# Recognition of a DUF1795 Domain Protein by a Designed Minibinder

The target was a DUF1795 domain-containing protein from *Frischella perrara*, and the binder was a minibinder of 82 residues.

Target sequence: MNQQAQLYTYQFNEGQLILPEAYQDDSVQILKLPHKQANLIITRTILKAQQTEDSYFKQQIALLKKEMRHLIVGDRVMTTLGGEKAIEAKQVQIQFENKGVVLYQFLLTTVRPDSSHLLVLTYSQPRPLTEADNQCWQAIKDSFIPA

Starting binder sequence: QSDDYEPYNLTMDLPESDEDGAKTEKNLHVSNGDEYRLSVTKDGDKAKITLEKIDGDKAEVLSEKTVDADDQPFPIDFELPV

This is the structural model for those sequences.
């Protein structure tokens, strides 16, 4: 009988580790883009049994309306994350004012088939989104390679 | 002076436990190497939101606020140093 120990690679900014068991990454990554003066935020959540991606999004928007001023929510559209092996995603442009600062965001959500793990990518800046920002956002989305 | 702090928003779950002091945490890893911890601590019908800067084994509270705890997901706005 042959048993093969399964090892799990975890990569992060400083390098990689090999772990003896599967892990959950519950952290948030904030990637500053200093030349763009923008941030890319990566968040992860697990949908509850009674939640879908759409219901989660609607609840998040409803709560933002309660807490933030001047919320504007654009059309939520189908999009893709990645190139030829892209996965389906939904995105929306939103903007809102918090404490005198208006944030302008591309917000993308995706959940793989048969999974409850929601991935959220937020491109955020304190200035209106321009065509150049849209092109940057498209390049980021196109670069995705699934694990 | 206008850009010493950057605003952010994200959503966190309230703690599943109803006990006072129950906590949900998220570790925030910034690409410049800075690390923060954002936590929601339940206290009755309120929630305390705490933002900490992490420096090795030390944590410095940068901000705290208390809000009504109603539903999940729970939206949080905060600011980080530039």
């Amino acid at each position: 009988m042959n048993q093969q120990a399964q090892l799990y690679t975890y990569q992060f900014n400083e390098g990689q580790l090999i772990l003896p068991e599967a892990y959950q990454d519950d952290s948030v990554q904030i990637l500053k883009l200093p030349h763009k003066q923008a941030n890319l935020i990566i968040t992860r959540t697990i949908l509850k049994a009674q939640q879908t991606e759409d219901s989660y999004f609607k609840q998040q928007i409803a709560l933002l309306k309660k807490e933030m001023r001047h919320l504007i929510v654009g059309d939520r559209v189908m999009t893709t994350l990645g190139g030829e092996k892209a996965i389906e995603a939904k995105q929306v442009q939103i903007q809102f004012e918090n404490k005198g600062v208006v944030l302008y965001q591309f917000l993308l959500t995706t959940v793989r088939p048969d999974s409850s793990h929601l991935l959220v990518l937020t491109y955020s800046q304190p200035r209106p989104l321009t065509e150049a920002d849209n092109q940057c956002w498209q390049a980021i989305k196109d670069s995705f390679i699934p694990a | 002076q206008s850009d010493d702090y950057e605003p952010y928003n994200l959503t966190m779950d309230l703690p599943e436990s109803d006990e006072d002091g129950a906590k949900t945490e998220k570790n925030l890893h910034v690409s410049n190497g800075d690390e923060y911890r954002l936590s929601v601590t339940k206290d009755g019908d309120k929630a305390k939101i705490t933002l900490e800067k992490i420096d090795g084994d030390k944590a410095e509270v940068l901000s705290e606020k208390t809000v009504d705890a109603d539903d999940q997901p729970f939206p949080i706005d905060f600011e980080l140093p530039v």

The structures were models, and binding was predicted by scoring those modeled interfaces; nothing here was measured.

The site centered on a target strand running from V28 to K32. Around it lay a hydrophobic patch (F96, V101, L103), a helical face (Q59 to E67) and several charged residues, among them D25, K32, K48 and K99. The binder met this surface with three strands. In strand 1, E6 formed a salt bridge with the target's K32, P7 packed on V101 and L103, and Y8 packed on I30, N39 and I41. In strand 2, residues 26 to 30 ran beside the target's V28 and I30. Strand 6, near the binder's C-terminus, reached L63, M68 and K99.

## 1. D to R at position 13, Q to S at 72, D to Q at 77

Three binder positions changed together. D13, in a loop, formed a salt bridge with the target's K48. Q72, in another loop, gave a hydrogen bond from its backbone to Q59. D77, in strand 6, formed a salt bridge with K99, hydrogen-bonded to N98 and packed on M68 and N98. For this variant, binding to the target was predicted to deteriorate greatly, and the running best stayed the starting design. The model could not settle on a binding arrangement. Two acids facing lysines had been lost, one of them to a like charge, which may have contributed; the mutations were not separated.

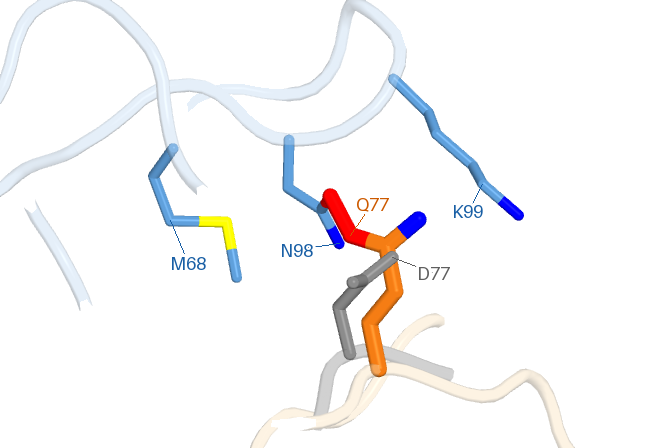
D to Q at position 77 of the binder, near M68, N98 and K99, with the old side chain in gray, the new one in orange and the target's residues in blue. Only one of the repeated predictions is pictured each time, with dashes for its possible hydrogen bonds; a bond that most other predictions lack is treated as absent in the text.

## 2. H to E at position 29

H29 sat in the middle of strand 2, where its backbone paired with the backbones of the target's V28 and I30. The predicted affinity of the H-to-E variant, set against the running best, came out far behind, so histidine was kept. No reliable placement emerged for the variant. A likely reason is charge: glutamate brought a negative side chain to a part of the target that already held the acidic D25.

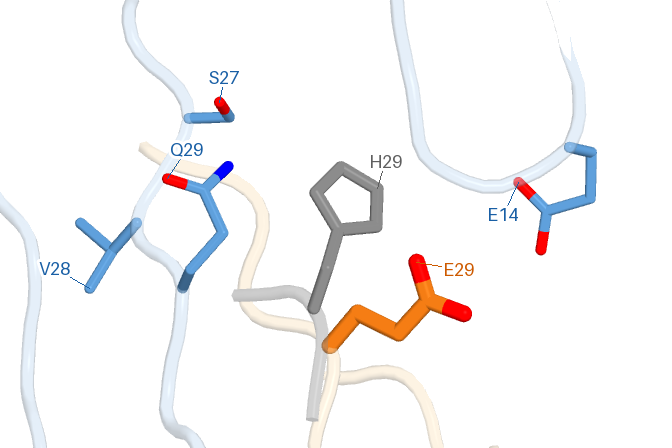
H to E at position 29 of the binder, near E14, S27, V28 and Q29 of the target.

## 3. N to I at position 9, D to F at 13, D to Q at 77

N9, in strand 1, packed on the target's F96 and hydrogen-bonded to Q105. D13 and D77 still held their salt bridges with K48 and K99. What this triple variant did to predicted binding, relative to the running best, was reduce it by a wide margin; the starting design remained in place. Again the modeled interface was too uncertain to read contacts from. All three new side chains were uncharged, so both salt bridges were forfeited, a plausible cost that cannot be assigned to any one position.

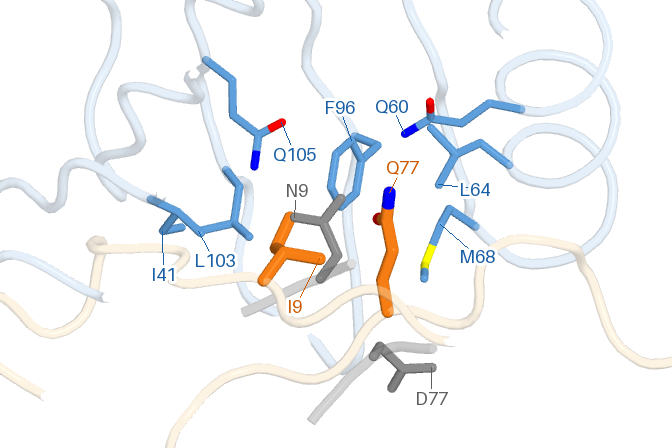
N to I at position 9 and D to Q at position 77, laid onto the earlier design's pose, near I41, Q60, L64, M68, F96, L103 and Q105 of the target.

## 4. N to M at position 9, Q to A at 72, P to L at 75

N9 made the contacts with F96 and Q105 just described, Q72 offered its backbone hydrogen bond to Q59, and P75, at the start of strand 6, packed on the target's L63. For this variant, binding to the target was predicted to improve greatly, and all three mutations were carried forward. M9 packed on L64, M68 and F96, while L75 reached L63, L64 and E67. A72 made no lasting contact, and E6 gained a hydrogen bond to N39. Greater hydrophobic contact with the helix probably helped, though the three changes had arrived together.

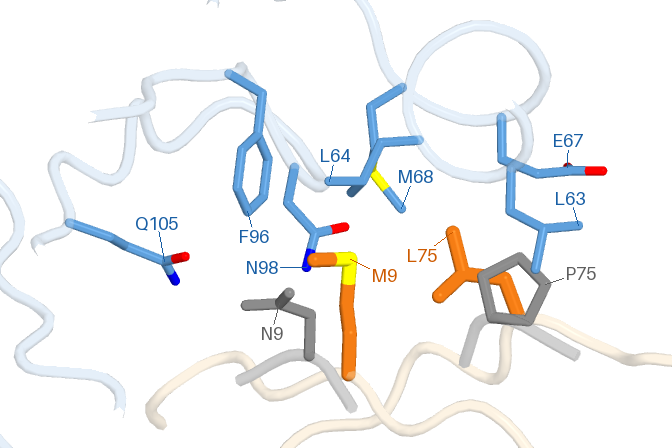
N to M at position 9 and P to L at position 75, near L63, L64, E67, M68, F96, N98 and Q105 of the target.

## 5. D to F at position 13, L to F at 75, E to M at 79

D13 kept its salt bridge with K48, L75 packed on L63, L64 and E67, and E79, further along strand 6, packed on K99. The predicted affinity of this variant, set against the running best, came out far behind, and none of its mutations was kept. F75 held the leucine's contacts and added M68, but F13 only grazed T45, K48 and Y56, and M79 found no stable partner. Losing two acidic side chains near lysines may have outweighed the extra aromatic contact, though the trial could not separate them.

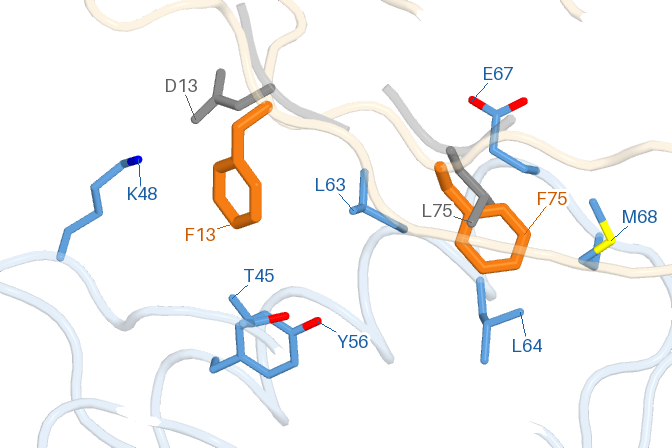
L to F at position 75 and D to F at position 13, near T45, K48, Y56, L63, L64, E67 and M68 of the target.

## 6. M to N at position 9

This mutation restored the original residue at position 9 while leaving A72 and L75 in place. M9 had packed on the target's L64, M68 and F96. What the M-to-N variant did to predicted binding, relative to the running best, was improve it, and it became the new running best. N9 packed only on M68, while the neighboring Y8 gained a hydrogen bond to K32. That polar contact may have mattered more than the lost hydrophobic ones. The earlier advance evidently did not depend on methionine.

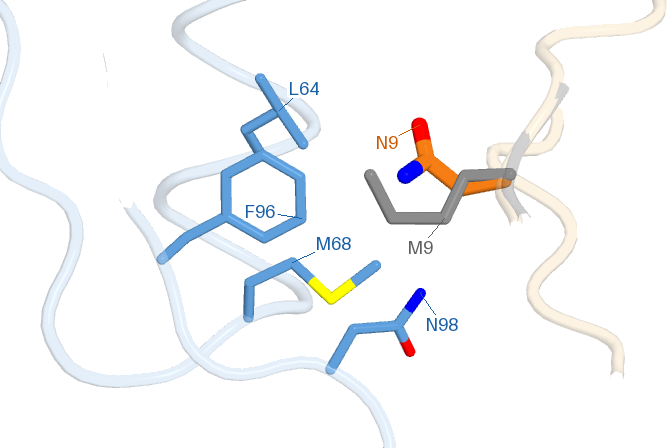
M to N at position 9 of the binder, near L64, M68, F96 and N98 of the target.

## 7. D to L at position 13, N to D at 27, E to R at 79

D13 bridged to K48, N27 paired through its backbone with the target's D26 and V28, and E79 packed on K99. For this variant, binding to the target was predicted to deteriorate greatly, and the running best was unchanged. The model gave no dependable interface. Charge offers a tentative reason: R79 would have faced the like-charged K99, and D27 would have sat near the acidic D26. Which mutation did the harm remained open.

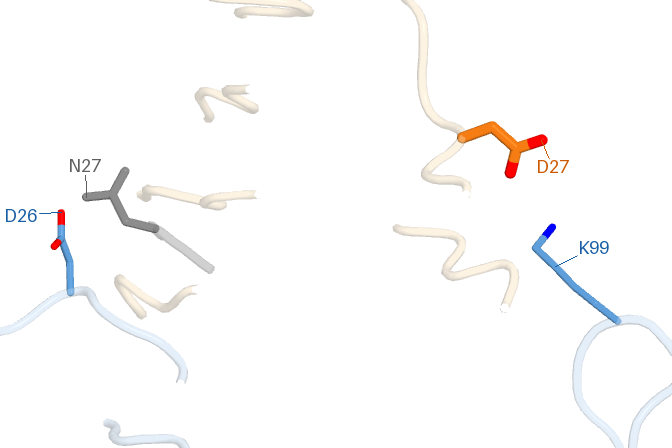
N to D at position 27, laid onto the earlier design's pose, near D26 and K99 of the target.

## 8. L to R at position 28

L28, in strand 2, packed on the target's V28. The predicted affinity of the L-to-R variant, set against the running best, came out far behind, and leucine was retained. The variant could not be docked with any certainty. The likely reason was polarity: a charged arginine had replaced a hydrophobic side chain that rested on a hydrophobic partner.

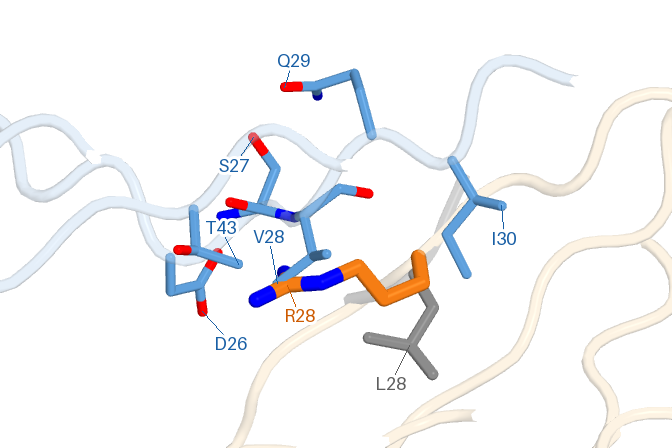
L to R at position 28, laid onto the earlier design's pose, near D26, S27, V28, Q29, I30 and T43 of the target.

## 9. H to R at position 29

H29 contributed backbone pairing with V28 and I30, with no lasting side-chain contact. What the H-to-R variant did to predicted binding, relative to the running best, was essentially nothing, so histidine stayed for the time being. R29 kept the backbone pairing and formed a salt bridge with the target's D25, while K26 stopped packing on V28. The new charge pair and the lost contact may roughly have offset each other.

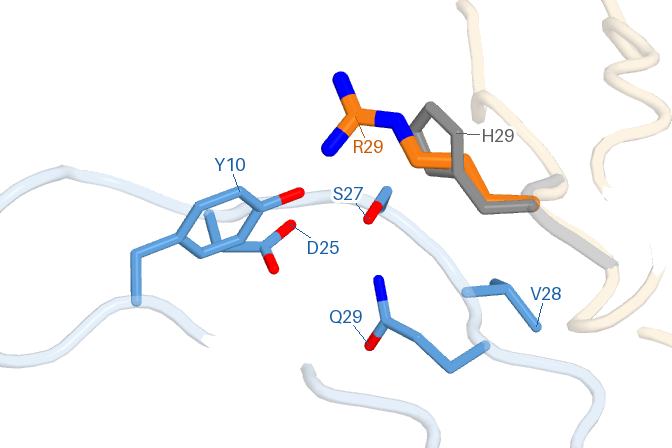
H to R at position 29 of the binder, near Y10, D25, S27, V28 and Q29 of the target.

## 10. L to A at position 75

L75 packed on L63, L64 and E67 of the target's helical face. For the L-to-A variant, binding to the target was predicted to deteriorate greatly, and leucine was kept. A75 still touched L63 and E67 but lost L64. N9 recovered its contacts with F96 and Q105, yet E6 lost its hydrogen bond to N39. Alanine was probably too small to fill the space leucine had occupied.

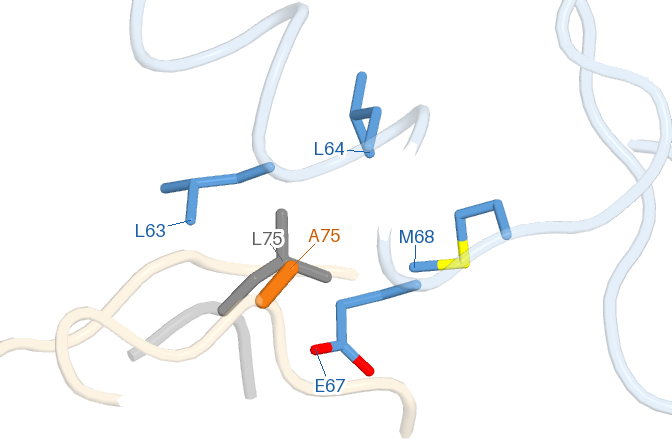
L to A at position 75 of the binder, near L63, L64, E67 and M68 of the target.

## 11. L to Y at position 80

L80, near the end of strand 6, made only glancing contact with the target's I30. The predicted affinity of the L-to-Y variant, set against the running best, came out far behind, and the mutation was dropped. Y80 packed on K32, but Y8 lost its hydrogen bonds to both K32 and N39. The bulkier side chain may have disturbed that polar network from next door.

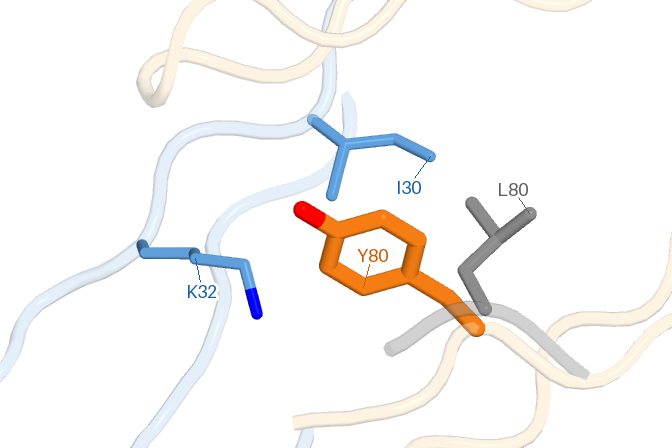
L to Y at position 80 of the binder, near I30 and K32 of the target.

## 12. E to D at position 6, P to L at 7, D to E at 70

E6 joined a salt bridge with K32 to a hydrogen bond with N39, P7 packed on N98, V101 and L103, and the loop residue D70 made no stable contact. What this variant did to predicted binding, relative to the running best, was reduce it, and the running best stood. D6 kept K32 but lost N39; L7 kept only V101; E70 remained without a partner. Y8 also lost its hydrogen bond to K32, while D4 and Y5 picked up new contacts. Aspartate's shorter side chain may explain the loss of N39, but the overall decline belonged to the set.

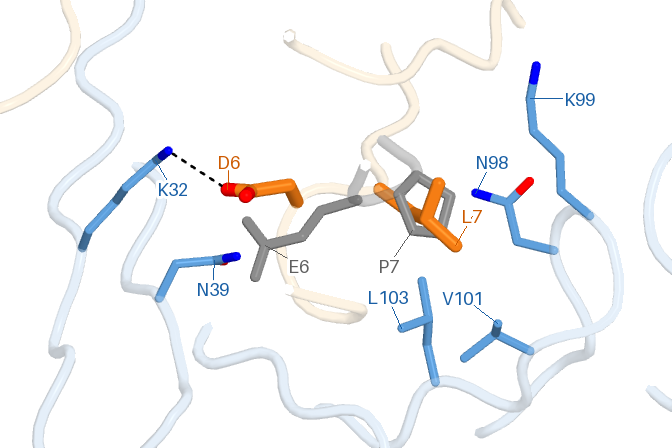
P to L at position 7 and E to D at position 6, near K32, N39, N98, K99, V101 and L103 of the target.

## 13. D to A at position 13, K to F at 26, N to K at 27

D13 bridged to K48. K26, at the start of strand 2, packed on V28 and used its side chain to hydrogen-bond to the backbone of R44. N27 paired by backbone with D26 and V28. For this variant, binding to the target was predicted to deteriorate greatly, and nothing was carried forward. A13 touched nothing stably, F26 kept V28 but lost R44, and K27 preserved the backbone pairing. The lost polar contacts at positions 13 and 26 were the likeliest cause, without a way to rank them.

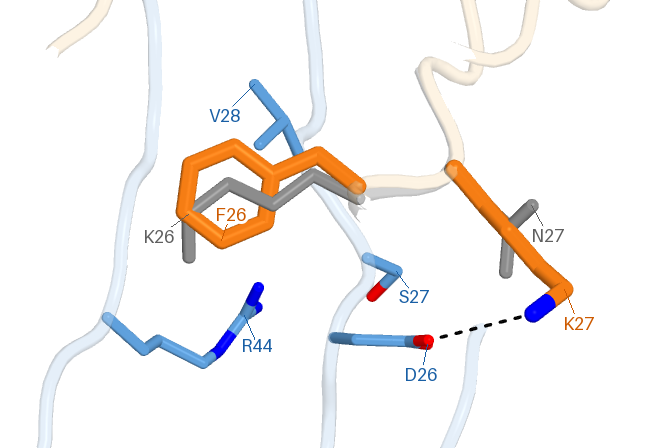
N to K at position 27 and K to F at position 26, near D26, S27, V28 and R44 of the target.

## 14. H to R at position 29, I to V at 76, D to P at 77

H29 paired by backbone with V28 and I30, I76 had no stable target contact, and D77 formed a salt bridge with K99. The predicted affinity of this variant, set against the running best, came out ahead, and all three mutations were carried forward. R29 formed a salt bridge with D25 and both hydrogen-bonded to and packed on S27. V76 remained without a contact, and P77 lightly touched M68, N98 and K99. Since arginine alone had made no difference earlier, the gain probably needed one or both strand 6 changes; the contacts did not show why.

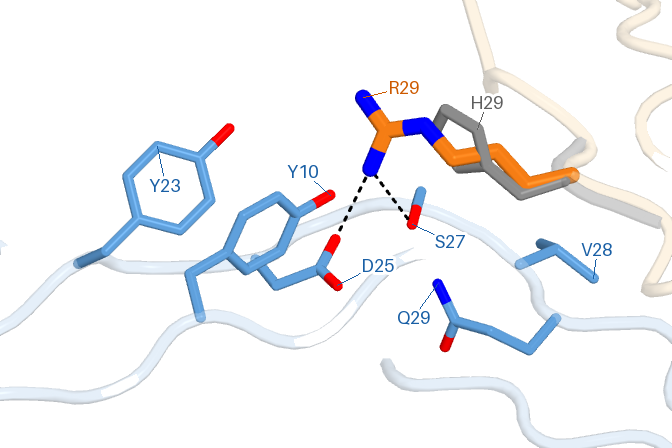
H to R at position 29 of the binder, near Y10, Y23, D25, S27, V28 and Q29 of the target.

## 15. E to D at position 6, R to E at 29, P to N at 73

E6 held K32 and N39, R29 held D25 and S27, and P73, in the loop before strand 6, lightly touched Q59 and L63. What this variant did to predicted binding, relative to the running best, was reduce it by a wide margin, so all three residues were kept. The binder shifted on the target, and none of the three new side chains found a lasting contact. Reversing the charge opposite D25 was a probable contributor, but not an isolated one.

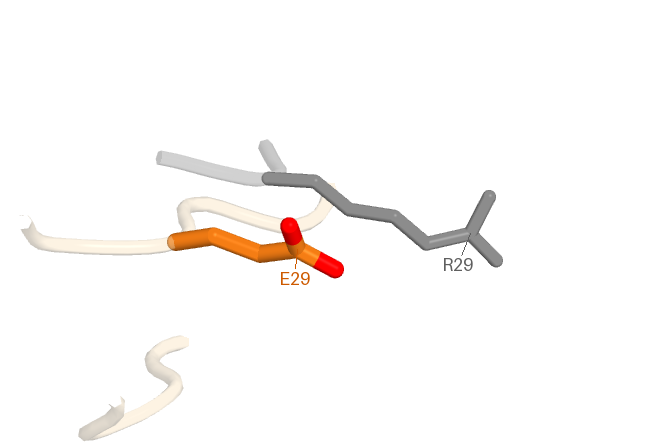
R to E at position 29, with the old binder laid onto the new pose and no target residue close enough to be drawn.

## 16. L to Y at position 10, V to Y at 30, S to D at 31

L10 packed on V28, and V30 packed on I30 and K32. S31, in the loop after strand 2, made several hydrogen bonds, to N13, I30 and K32, and packed on L31. For this variant, binding to the target was predicted to deteriorate greatly, and the running best held. No trustworthy arrangement was found. Two bulkier tyrosines may have fitted poorly where smaller aliphatic side chains had packed, but the part played by D31 was unknown.

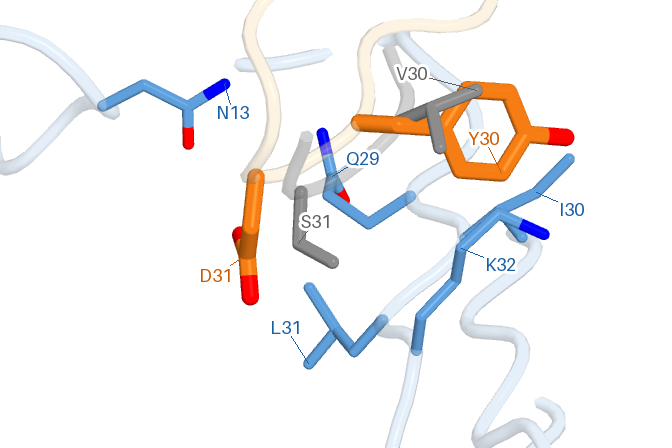
S to D at position 31 and V to Y at position 30, laid onto the earlier design's pose, near N13, Q29, I30, L31 and K32 of the target.

## 17. N to E at position 27

N27 met the target through backbone pairing with V28. The predicted affinity of the N-to-E variant, set against the running best, came out even, and asparagine was kept. E27 preserved the backbone pairing, although K26 no longer packed on V28 and R29 no longer packed on S27. The side chain probably mattered little here because the main contact came from the backbone.

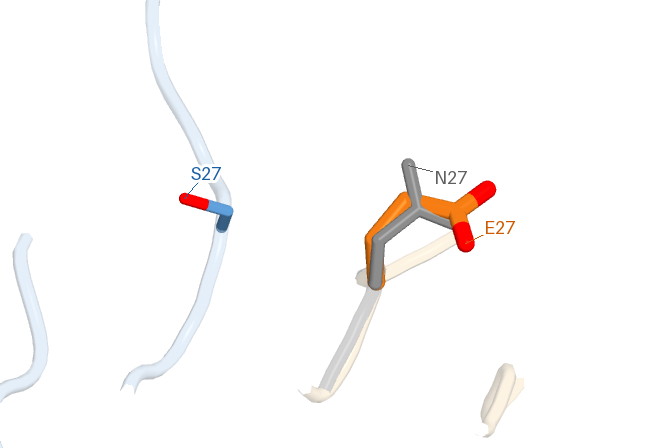
N to E at position 27 of the binder, near S27 of the target.

## The final design and what the target wants

The overall best was the variant from section 14, predicted to bind far better than the starting design. It differed from the start by R29, A72, L75, V76 and P77.

Final binder sequence: QSDDYEPYNLTMDLPESDEDGAKTEKNLRVSNGDEYRLSVTKDGDKAKITLEKIDGDKAEVLSEKTVDADDAPFLVPFELPV

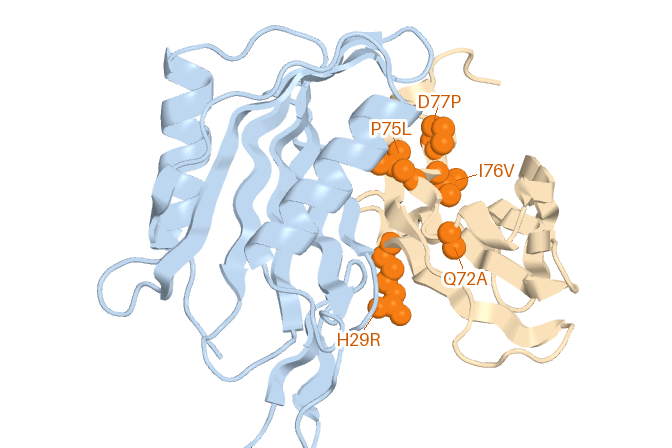
The whole final complex, with the target in pale blue, the binder in pale orange and the side chains that differ from the start as orange spheres.

The predictions favored a medium-sized hydrophobic side chain at position 75, against the target's L63, L64 and E67. Leucine there was far better than alanine when tested alone; phenylalanine failed only in company, so its own effect is unknown. At position 28, facing the target's V28, they favored leucine and strongly disfavored arginine. Positions 10 and 30 also packed aliphatic side chains on the strand, but their tyrosines were tried only together.

Position 29 should avoid negative charge near D25. Glutamate was greatly disfavored alone, while histidine and arginine were about even until strand 6 also changed. Position 27 tolerated glutamate, consistent with a backbone role.

In strand 1, E6 and Y8 supplied polar contacts to K32 and N39, and P7 covered N98, V101 and L103. Keeping glutamate at 6 and proline at 7 was the cautious choice, though neither was tested alone. Position 9 favored asparagine over methionine, a warning that more hydrophobic contact was not always better. Position 80 favored leucine over tyrosine, perhaps because bulk there upset Y8.

Acids near K48 and K99 were less clear-cut. Every replacement of D13 or E79 fell in a losing group, yet none was isolated, and D13's salt bridge was absent from the final interface. D77 gave way to proline in a winning group, so its salt bridge with K99 was not essential.